# Nanobody mutants against endoribonuclease YbeY

The target is endoribonuclease YbeY from an unclassified Parcubacteria group organism.

Target sequence: MTAFRNLTKQKPPVLAWQKLKNYVLGGKYELSLVLAGDRLLKNLNKRYRKKNKSADILSFSLSKNQGEIFINLKRCRRDLAFFYIHGLLHLKGLSHGVKMKNKEEAIMKKFGIKNYGK

Starting nanobody, numbered sequentially rather than by an antibody scheme: QVQLQESGGGLVQAGGSLRLSCAASGQTFDVYAMGWFRQAPGKEREFVALISDIADRTYYADSVQGRFTISRDNAETTVYLQMNSLKPEDTAVYYCAAKDGGGDNFSTNFKYWGQGTQVTVSS

A model of the two together, with the target as the first chain:
Amino acid sequence: MTAFRNLTKQKPPVLAWQKLKNYVLGGKYELSLVLAGDRLLKNLNKRYRKKNKSADILSFSLSKNQGEIFINLKRCRRDLAFFYIHGLLHLKGLSHGVKMKNKEEAIMKKFGIKNYGK
Amino acid sequence: QVQLQESGGGLVQAGGSLRLSCAASGQTFDVYAMGWFRQAPGKEREFVALISDIADRTYYADSVQGRFTISRDNAETTVYLQMNSLKPEDTAVYYCAAKDGGGDNFSTNFKYWGQGTQVTVSS
Repeated sequence: MTAFRNLTKQKPPVLAWQKLKNYVLGGKYELSLVLAGDRLLKNLNKRYRKKNKSADILSFSLSKNQGEIFINLKRCRRDLAFFYIHGLLHLKGLSHGVKMKNKEEAIMKKFGIKNYGK
Repeated sequence: QVQLQESGGGLVQAGGSLRLSCAASGQTFDVYAMGWFRQAPGKEREFVALISDIADRTYYADSVQGRFTISRDNAETTVYLQMNSLKPEDTAVYYCAAKDGGGDNFSTNFKYWGQGTQVTVSS
């Protein structure tokens, strides 16, 4: 189950949010997804990562089957699917590197996602 | 350092209700989420409920879904567990726990724990 909150004034692009979550994390995983702006992401980054700058995305693992993702919609709107998949893979336990990059590309290809501007 | 103190445990009849409280003190600014675990005699400690105020989200174990409600006070230093429709199977020591927001690894462990409060549900 995915709980979704949009704290911005922007409408998010249409995306297979639940299907992607189920593919990466499984159907029993409880995800909370929050779309927000610079203020919240900067505050979270400073408070919990000790970095005094905004972030594109932050993930917080709560348990084996529970986690939370915060995405800066203002900064990430064009590549939202990529950042969402990135966050899902972090919650699955992957770190930055070649393995994660390969999985991101494979998932995007499987779901027909392209043109994220990179 | 974060200190957690539970209160509100006791003896209650099956079908009854009880409300647990957990007060957090110390460096609570670093706390990301708070919740409740329980341990019955001879069993492993199990997850009961969790609240994350950043995402404004609550999470429950299947065994308590619809019967228990977790909440926070306005100051975000006290967490409550409202337990309704209690069953003898809910008998356990209930522990308050808190998780910091460190992002250096993928950890499911809670860092801070209270001493526990006994809940006994009689038939």

All structures and effects on binding here are computational predictions, not measurements.

## Mutant 1

Problem: The starting nanobody is the parent sequence. What happens with L50M in CDR2 and F106M in CDR3?

Solution: Predicted binding is much weaker. In the parent sequence, Leu50 rests against the target's Leu62, while Phe106 only grazes its Ser61 and His90. The mutant has no reliable placement. Flexible methionines may fit less well than a branched chain and a ring, but neither change is tested alone.

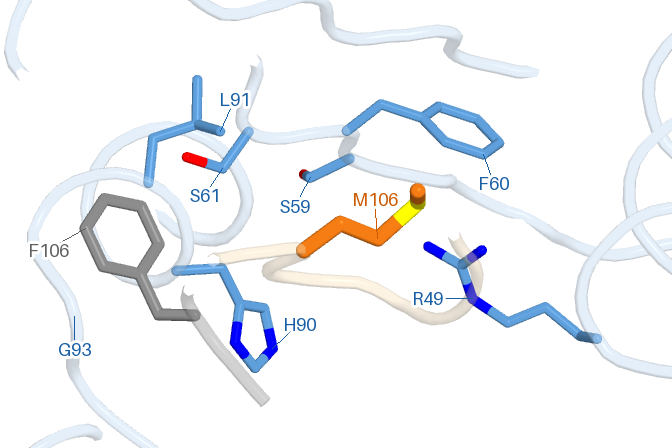
F106M, overlaid on the parent pose near target Ser61 and His90, with the old side chain gray, the new one orange and target residues blue. Here and below, any dashes link polar atoms that lie close in one sampled model; the discussion ignores those that don't recur across predictions.

## Mutant 2

Problem: How do A55H and Y59N, both in CDR2, affect the interface?

Solution: They make predicted binding far weaker, leaving the pose uncertain. Ala55 lies against target Glu68, and its backbone hydrogen-bonds to target Arg5. Tyr59 contacts the target's Glu30, Leu62 and Gln66 and hydrogen-bonds to its Ser32 and Glu68. Asparagine is probably too short to do all this, though the histidine could also be responsible.

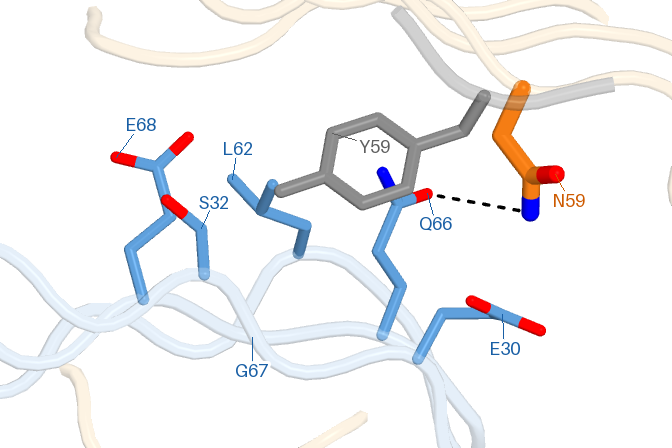
Y59N beside target Glu30, Ser32, Leu62, Gln66 and Glu68.

## Mutant 3

Problem: F106W and T108Y enlarge two CDR3 side chains. What follows?

Solution: Predicted binding is about the same, and the parent sequence stays. Trp106 settles against target His90, which phenylalanine only brushes. Tyr108 meets target Ser63 and Lys64 just as threonine does, and the binder's Lys99 gains contact with target Ser61. There seems to be room for larger rings, without a net benefit.

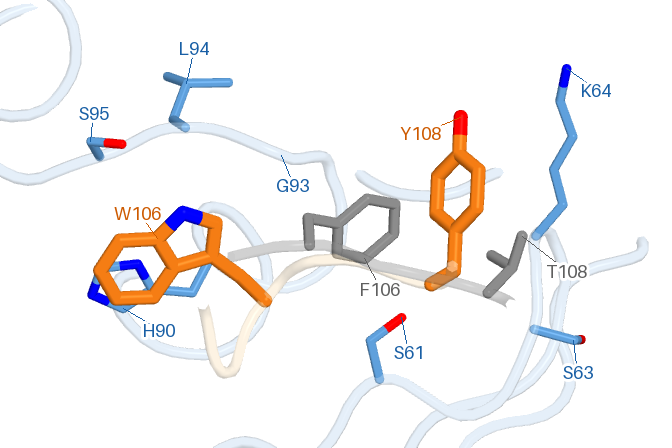
F106W and T108Y near target Ser63, Lys64 and His90.

## Mutant 4

Problem: What is the effect of G103D with S107F in CDR3?

Solution: Weaker binding is predicted, with no dependable pose. Gly103 skims the target's Tyr48 and Arg49, and Ser107 skims its Ser61. Such faint contacts do not explain the loss. Replacing glycine may restrict the loop, or phenylalanine may crowd the target's strand.

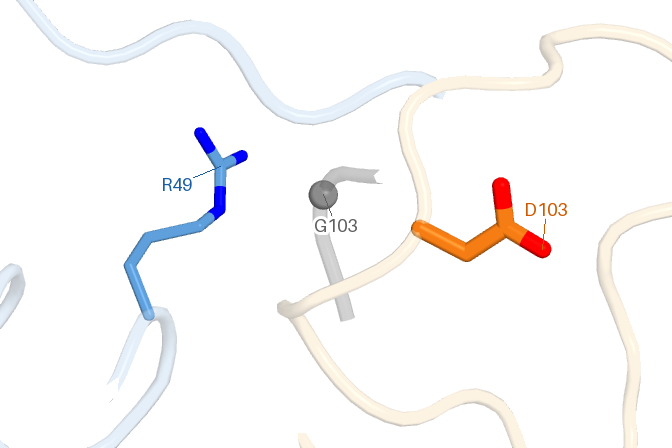
G103D near target Arg49.

## Mutant 5

Problem: How does the single CDR1 change Y32D fare?

Solution: Predicted binding becomes much weaker. Tyr32 nestles among the target's Tyr48, Phe60, Leu62 and Glu68, also hydrogen-bonding to Glu68, whereas the mutant cannot be placed with confidence. Aspartate probably suffers twice: it removes a ring from a largely hydrophobic patch and brings a negative charge near a glutamate.

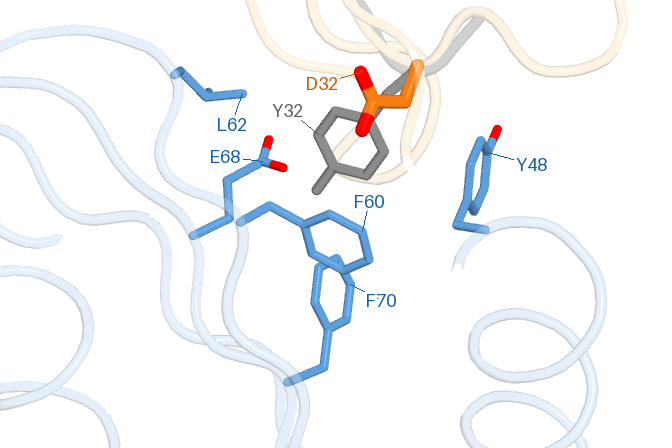
Y32D among target Tyr48, Phe60, Leu62 and Glu68.

## Mutant 6

Problem: What do S52I and R57Y do in CDR2?

Solution: The pair gives far weaker predicted binding and no trustworthy pose. Ser52 hydrogen-bonds to target Glu68. Arg57 touches the target's Ala3, forms a salt bridge with its Glu30 and hydrogen-bonds to its Ser32. Isoleucine has no hydroxyl and tyrosine no positive charge, so either change might upset this polar network.

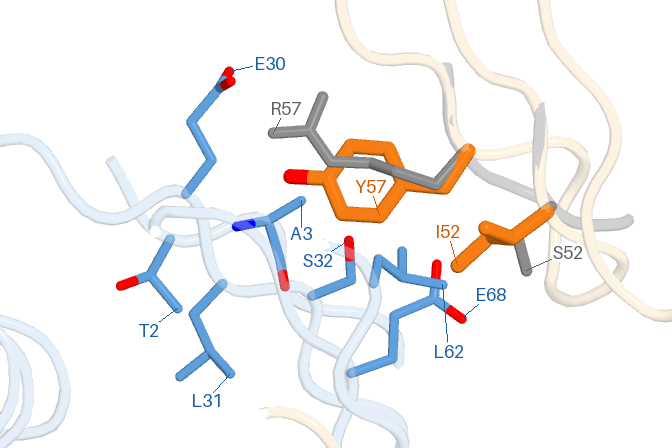
R57Y and S52I, overlaid on the parent pose near target Glu30, Ser32 and Glu68.

## Mutant 7

Problem: What if F106E puts an acid into CDR3?

Solution: Predicted binding is much weaker, and the model finds no convincing arrangement. Phe106's light touch on target Ser61 and His90 hardly accounts for this. Since the tryptophan mutant holds up while those with methionine or glutamate do not, an aromatic ring may help shape the loop or suit the surface near His90.

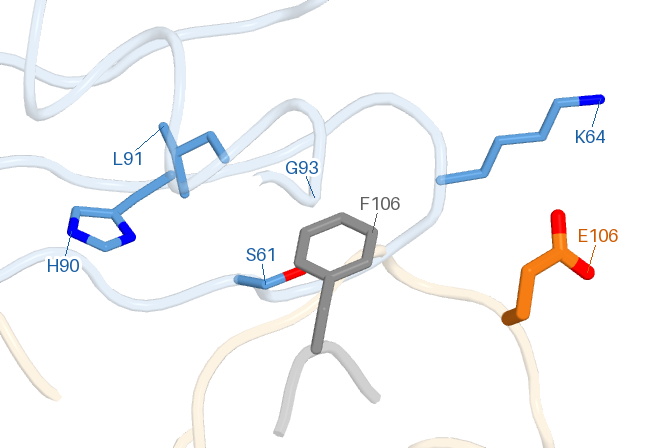
F106E, overlaid on the parent pose near target Ser61 and His90.

## Mutant 8

Problem: How does the nanobody respond to S52Y alone in CDR2?

Solution: Far weaker binding is predicted, and the pose is unresolved. Ser52 reaches target Glu68 with a short hydroxyl group. Tyrosine also carries a hydroxyl, but at the far end of a bulky ring. Together with the isoleucine mutant, this suggests a tight space that needs a small residue.

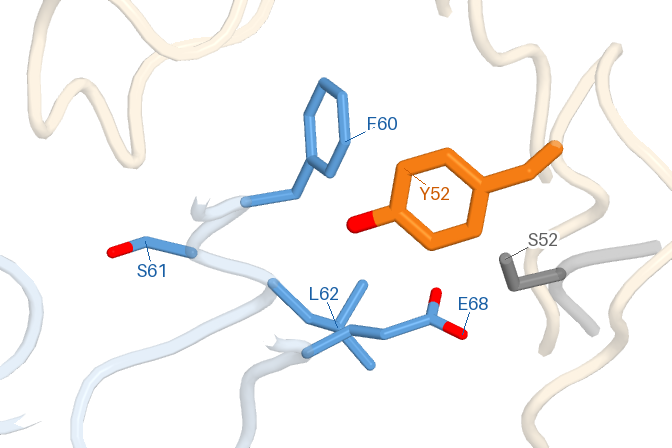
S52Y near target Phe60, Leu62 and Glu68.

## Mutant 9

Problem: G101Y replaces a CDR3 glycine with an aromatic residue. What results?

Solution: Predicted binding is essentially unchanged, so the parent sequence stands. Gly101's backbone hydrogen bond to target Arg49 gives way to Tyr101 lying against target Tyr48 and Arg49. The binder's Ser52 also gains contact with target Leu62. The new packing may simply offset the lost bond.

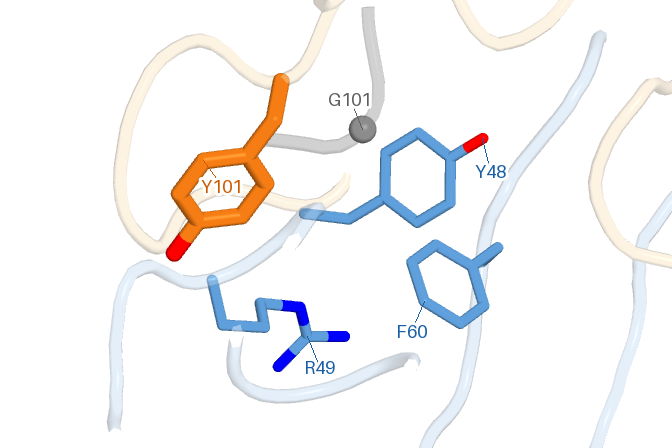
G101Y beside target Tyr48, Arg49 and Phe60.

## Mutant 10

Problem: What does A55L do in CDR2?

Solution: Predicted binding is stronger, and this mutant becomes the parent sequence. Leu55 keeps alanine's contact with target Glu68 and extends to target Val34 and Phe70, while the binder's Ser52 now touches target Leu62. Position 55 loses its backbone hydrogen bond to target Arg5, and the binder's Arg57 loses both its contact with target Ala3 and its salt bridge with target Glu30. Covering hydrophobic surface on the target's strands apparently outweighs these losses, a job the more polar histidine of mutant 2 may do poorly.

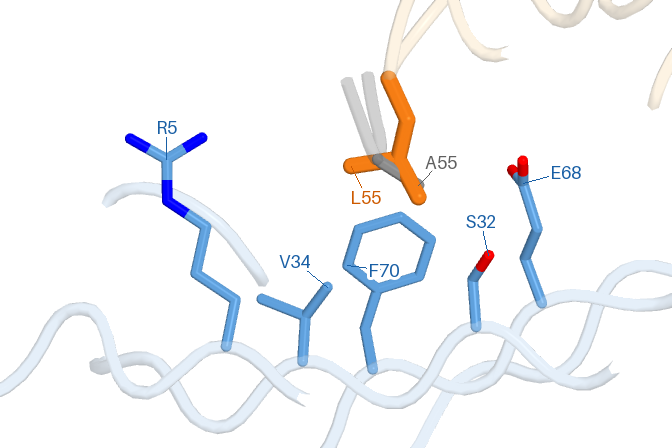
A55L near target Arg5, Val34, Glu68 and Phe70.

## Mutant 11

Problem: With Leu55 in place, what comes of L50I in CDR2 and G101P in CDR3?

Solution: Predicted binding stays level, and neither change is kept. Ile50 meets target Leu62 as leucine does. Pro101 leans on target Tyr48, replacing glycine's backbone hydrogen bond to target Arg49. The binder's Phe47, Lys99 and Phe110 gain contacts with target Ser63, Ser61 and Leu62, respectively. Having accepted both tyrosine and proline, position 101 appears permissive.

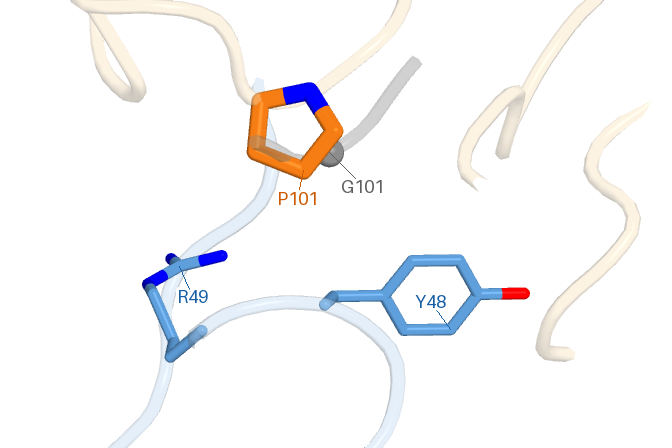
G101P beside target Tyr48 and Arg49.

## Mutant 12

Problem: F29S removes a ring from CDR1, and D53F adds one to CDR2. What is the net effect?

Solution: Stronger binding is predicted, and both changes enter the parent sequence. Ser29 retains the backbone hydrogen bond to target Arg47 but loses phenylalanine's packing there. Asp53 only brushes target Tyr48, and Phe53 has no consistent target contact. Elsewhere, the binder's Lys99 gains contact with target Ser61. These contacts do not readily explain the gain. The loops may settle differently, but neither change can be credited individually.

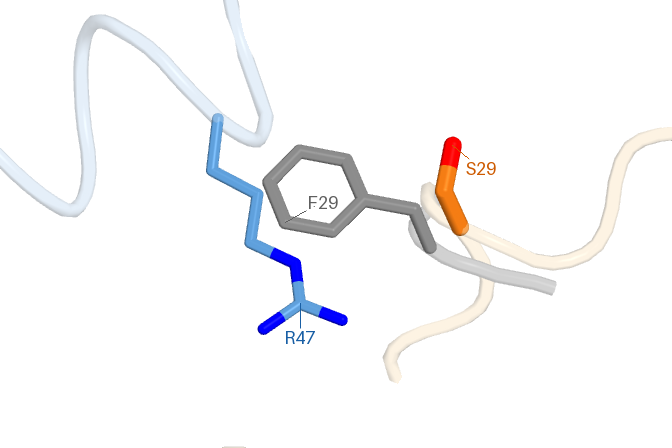
F29S beside target Arg47.

## Mutant 13

Problem: How does this parent sequence take G102S and S107P in CDR3?

Solution: Predicted binding is weaker. Position 102 makes no lasting target contact as either residue. Ser107, however, now has a backbone hydrogen bond to target Ser61, which Pro107 only grazes. The binder's Phe106 also loses target Ser59 and His90, and its Thr108 loses target Ser63. Proline lacks a backbone NH and restricts the chain, so it plausibly shifts this stretch, although it is not tested alone.

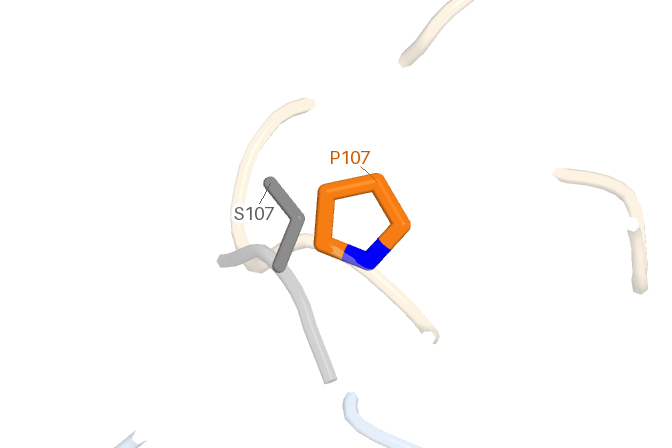
S107P, with no target residue close enough to be drawn.

## Mutant 14

Problem: What happens when G102S is paired with D30S in CDR1?

Solution: Predicted binding hardly moves, and the parent sequence is retained. Asp30's salt bridge with target Lys50 disappears, leaving Ser30 faintly touching target Arg47 and Tyr48. Ser102 again has no stable contact. The salt bridge seems dispensable, and the tolerance of G102S here points toward proline as the cause of mutant 13's decline.

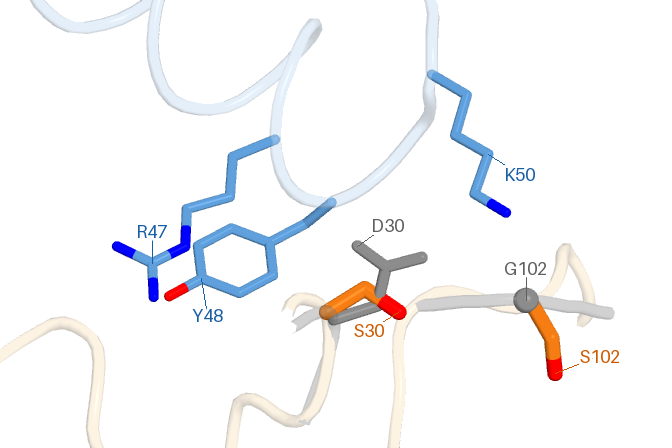
D30S and G102S, with target Arg47, Tyr48 and Lys50.

## Mutant 15

Problem: What is the effect of K99G in CDR3?

Solution: The change makes predicted binding weaker. Lys99 lies against target Ser61 and hydrogen-bonds to both its backbone and side chain, whereas Gly99 has no sustained contact. The binder's Ser52 also loses target Leu62, and its Thr108 loses target Ser63 and Lys64. The long lysine probably anchors the loop to this strand, and glycine's flexibility may loosen it further.

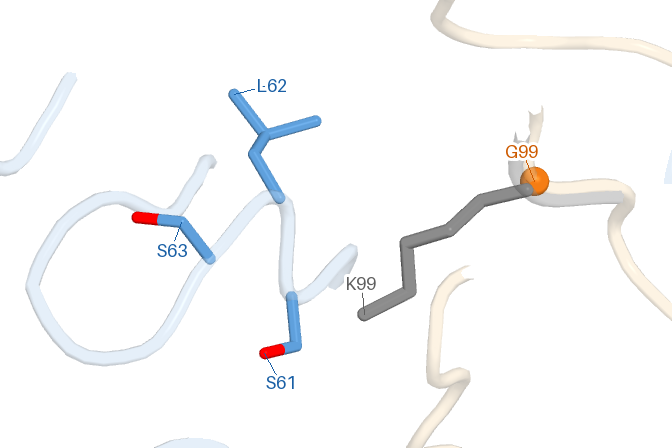
K99G near target Ser61, Leu62 and Ser63.

## Mutant 16

Problem: How do R57K in CDR2 and T108G in CDR3 fare?

Solution: Predicted binding is about equal, so neither change is adopted. Lys57 preserves arginine's positive charge and its hydrogen bond to target Ser32. Gly108 only skims target Ser61 through Lys64, giving up threonine's packing on Ser63 and Lys64, and the binder's Lys99 no longer packs against target Ser61. With both tyrosine and glycine tolerated, side-chain size at 108 seems to matter little.

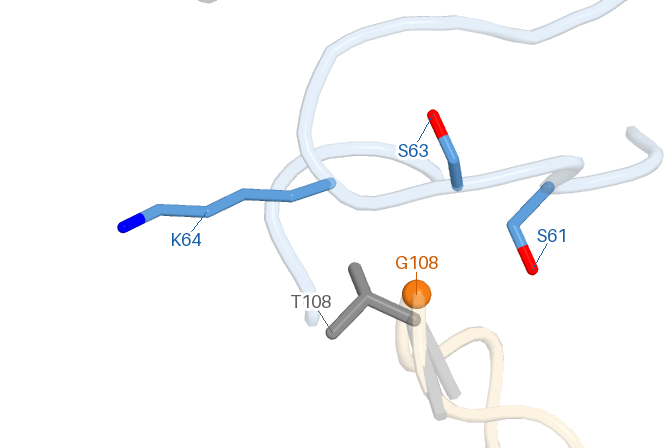
T108G near target Ser61, Ser63 and Lys64.

## The resulting design

The best design is mutant 12, carrying F29S, D53F and A55L. Its predicted binding is much stronger than the starting nanobody's, and its modelled interface is moderately confident.

Final sequence: QVQLQESGGGLVQAGGSLRLSCAASGQTSDVYAMGWFRQAPGKEREFVALISFILDRTYYADSVQGRFTISRDNAETTVYLQMNSLKPEDTAVYYCAAKDGGGDNFSTNFKYWGQGTQVTVSS

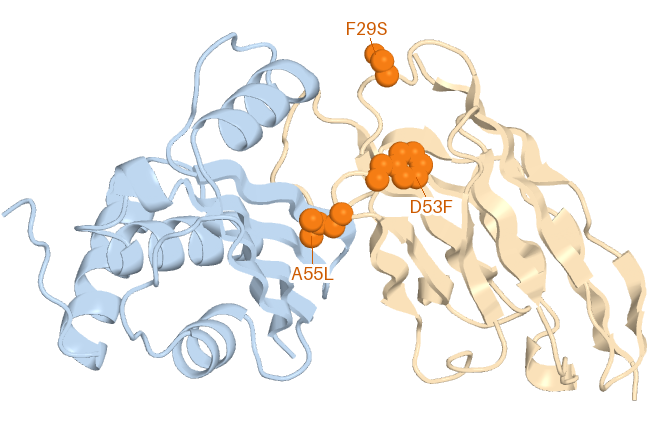
The whole final complex, with the target pale blue, the binder pale orange and side chains that differ from the start as orange spheres.

## What this target wants from a binder

The predictions favor covering the target's hydrophobic patch. The binder's Tyr32 supplies a ring against target Tyr48, Phe60 and Leu62, and leucine at 55 reaches target Val34 and Phe70. Binder Ile54, never varied, covers target Leu44, Tyr48, Phe60 and Phe70, while leucine or isoleucine at 50 meets target Leu62.

Around this patch, they favor well-placed hydrogen bonds: a small serine at binder position 52 for target Glu68, and Lys99 and the backbone of Ser107 for target Ser61. Tyrosine at 59 bonds to target Ser32 and Glu68, and arginine or lysine at 57 to Ser32, though both positions are only changed alongside others. An aromatic residue is preferred at 106, near target His90. Ser29 and Phe53 are favored as a pair, for unclear reasons.

Binder positions 30, 101, 102 and 108 appear forgiving, and the salt bridges to target Glu30 and Lys50 seem expendable. The predictions argue against acids at binder positions 32 and 106, bulk at 52, glycine at 99 and, less certainly, proline or phenylalanine at 107.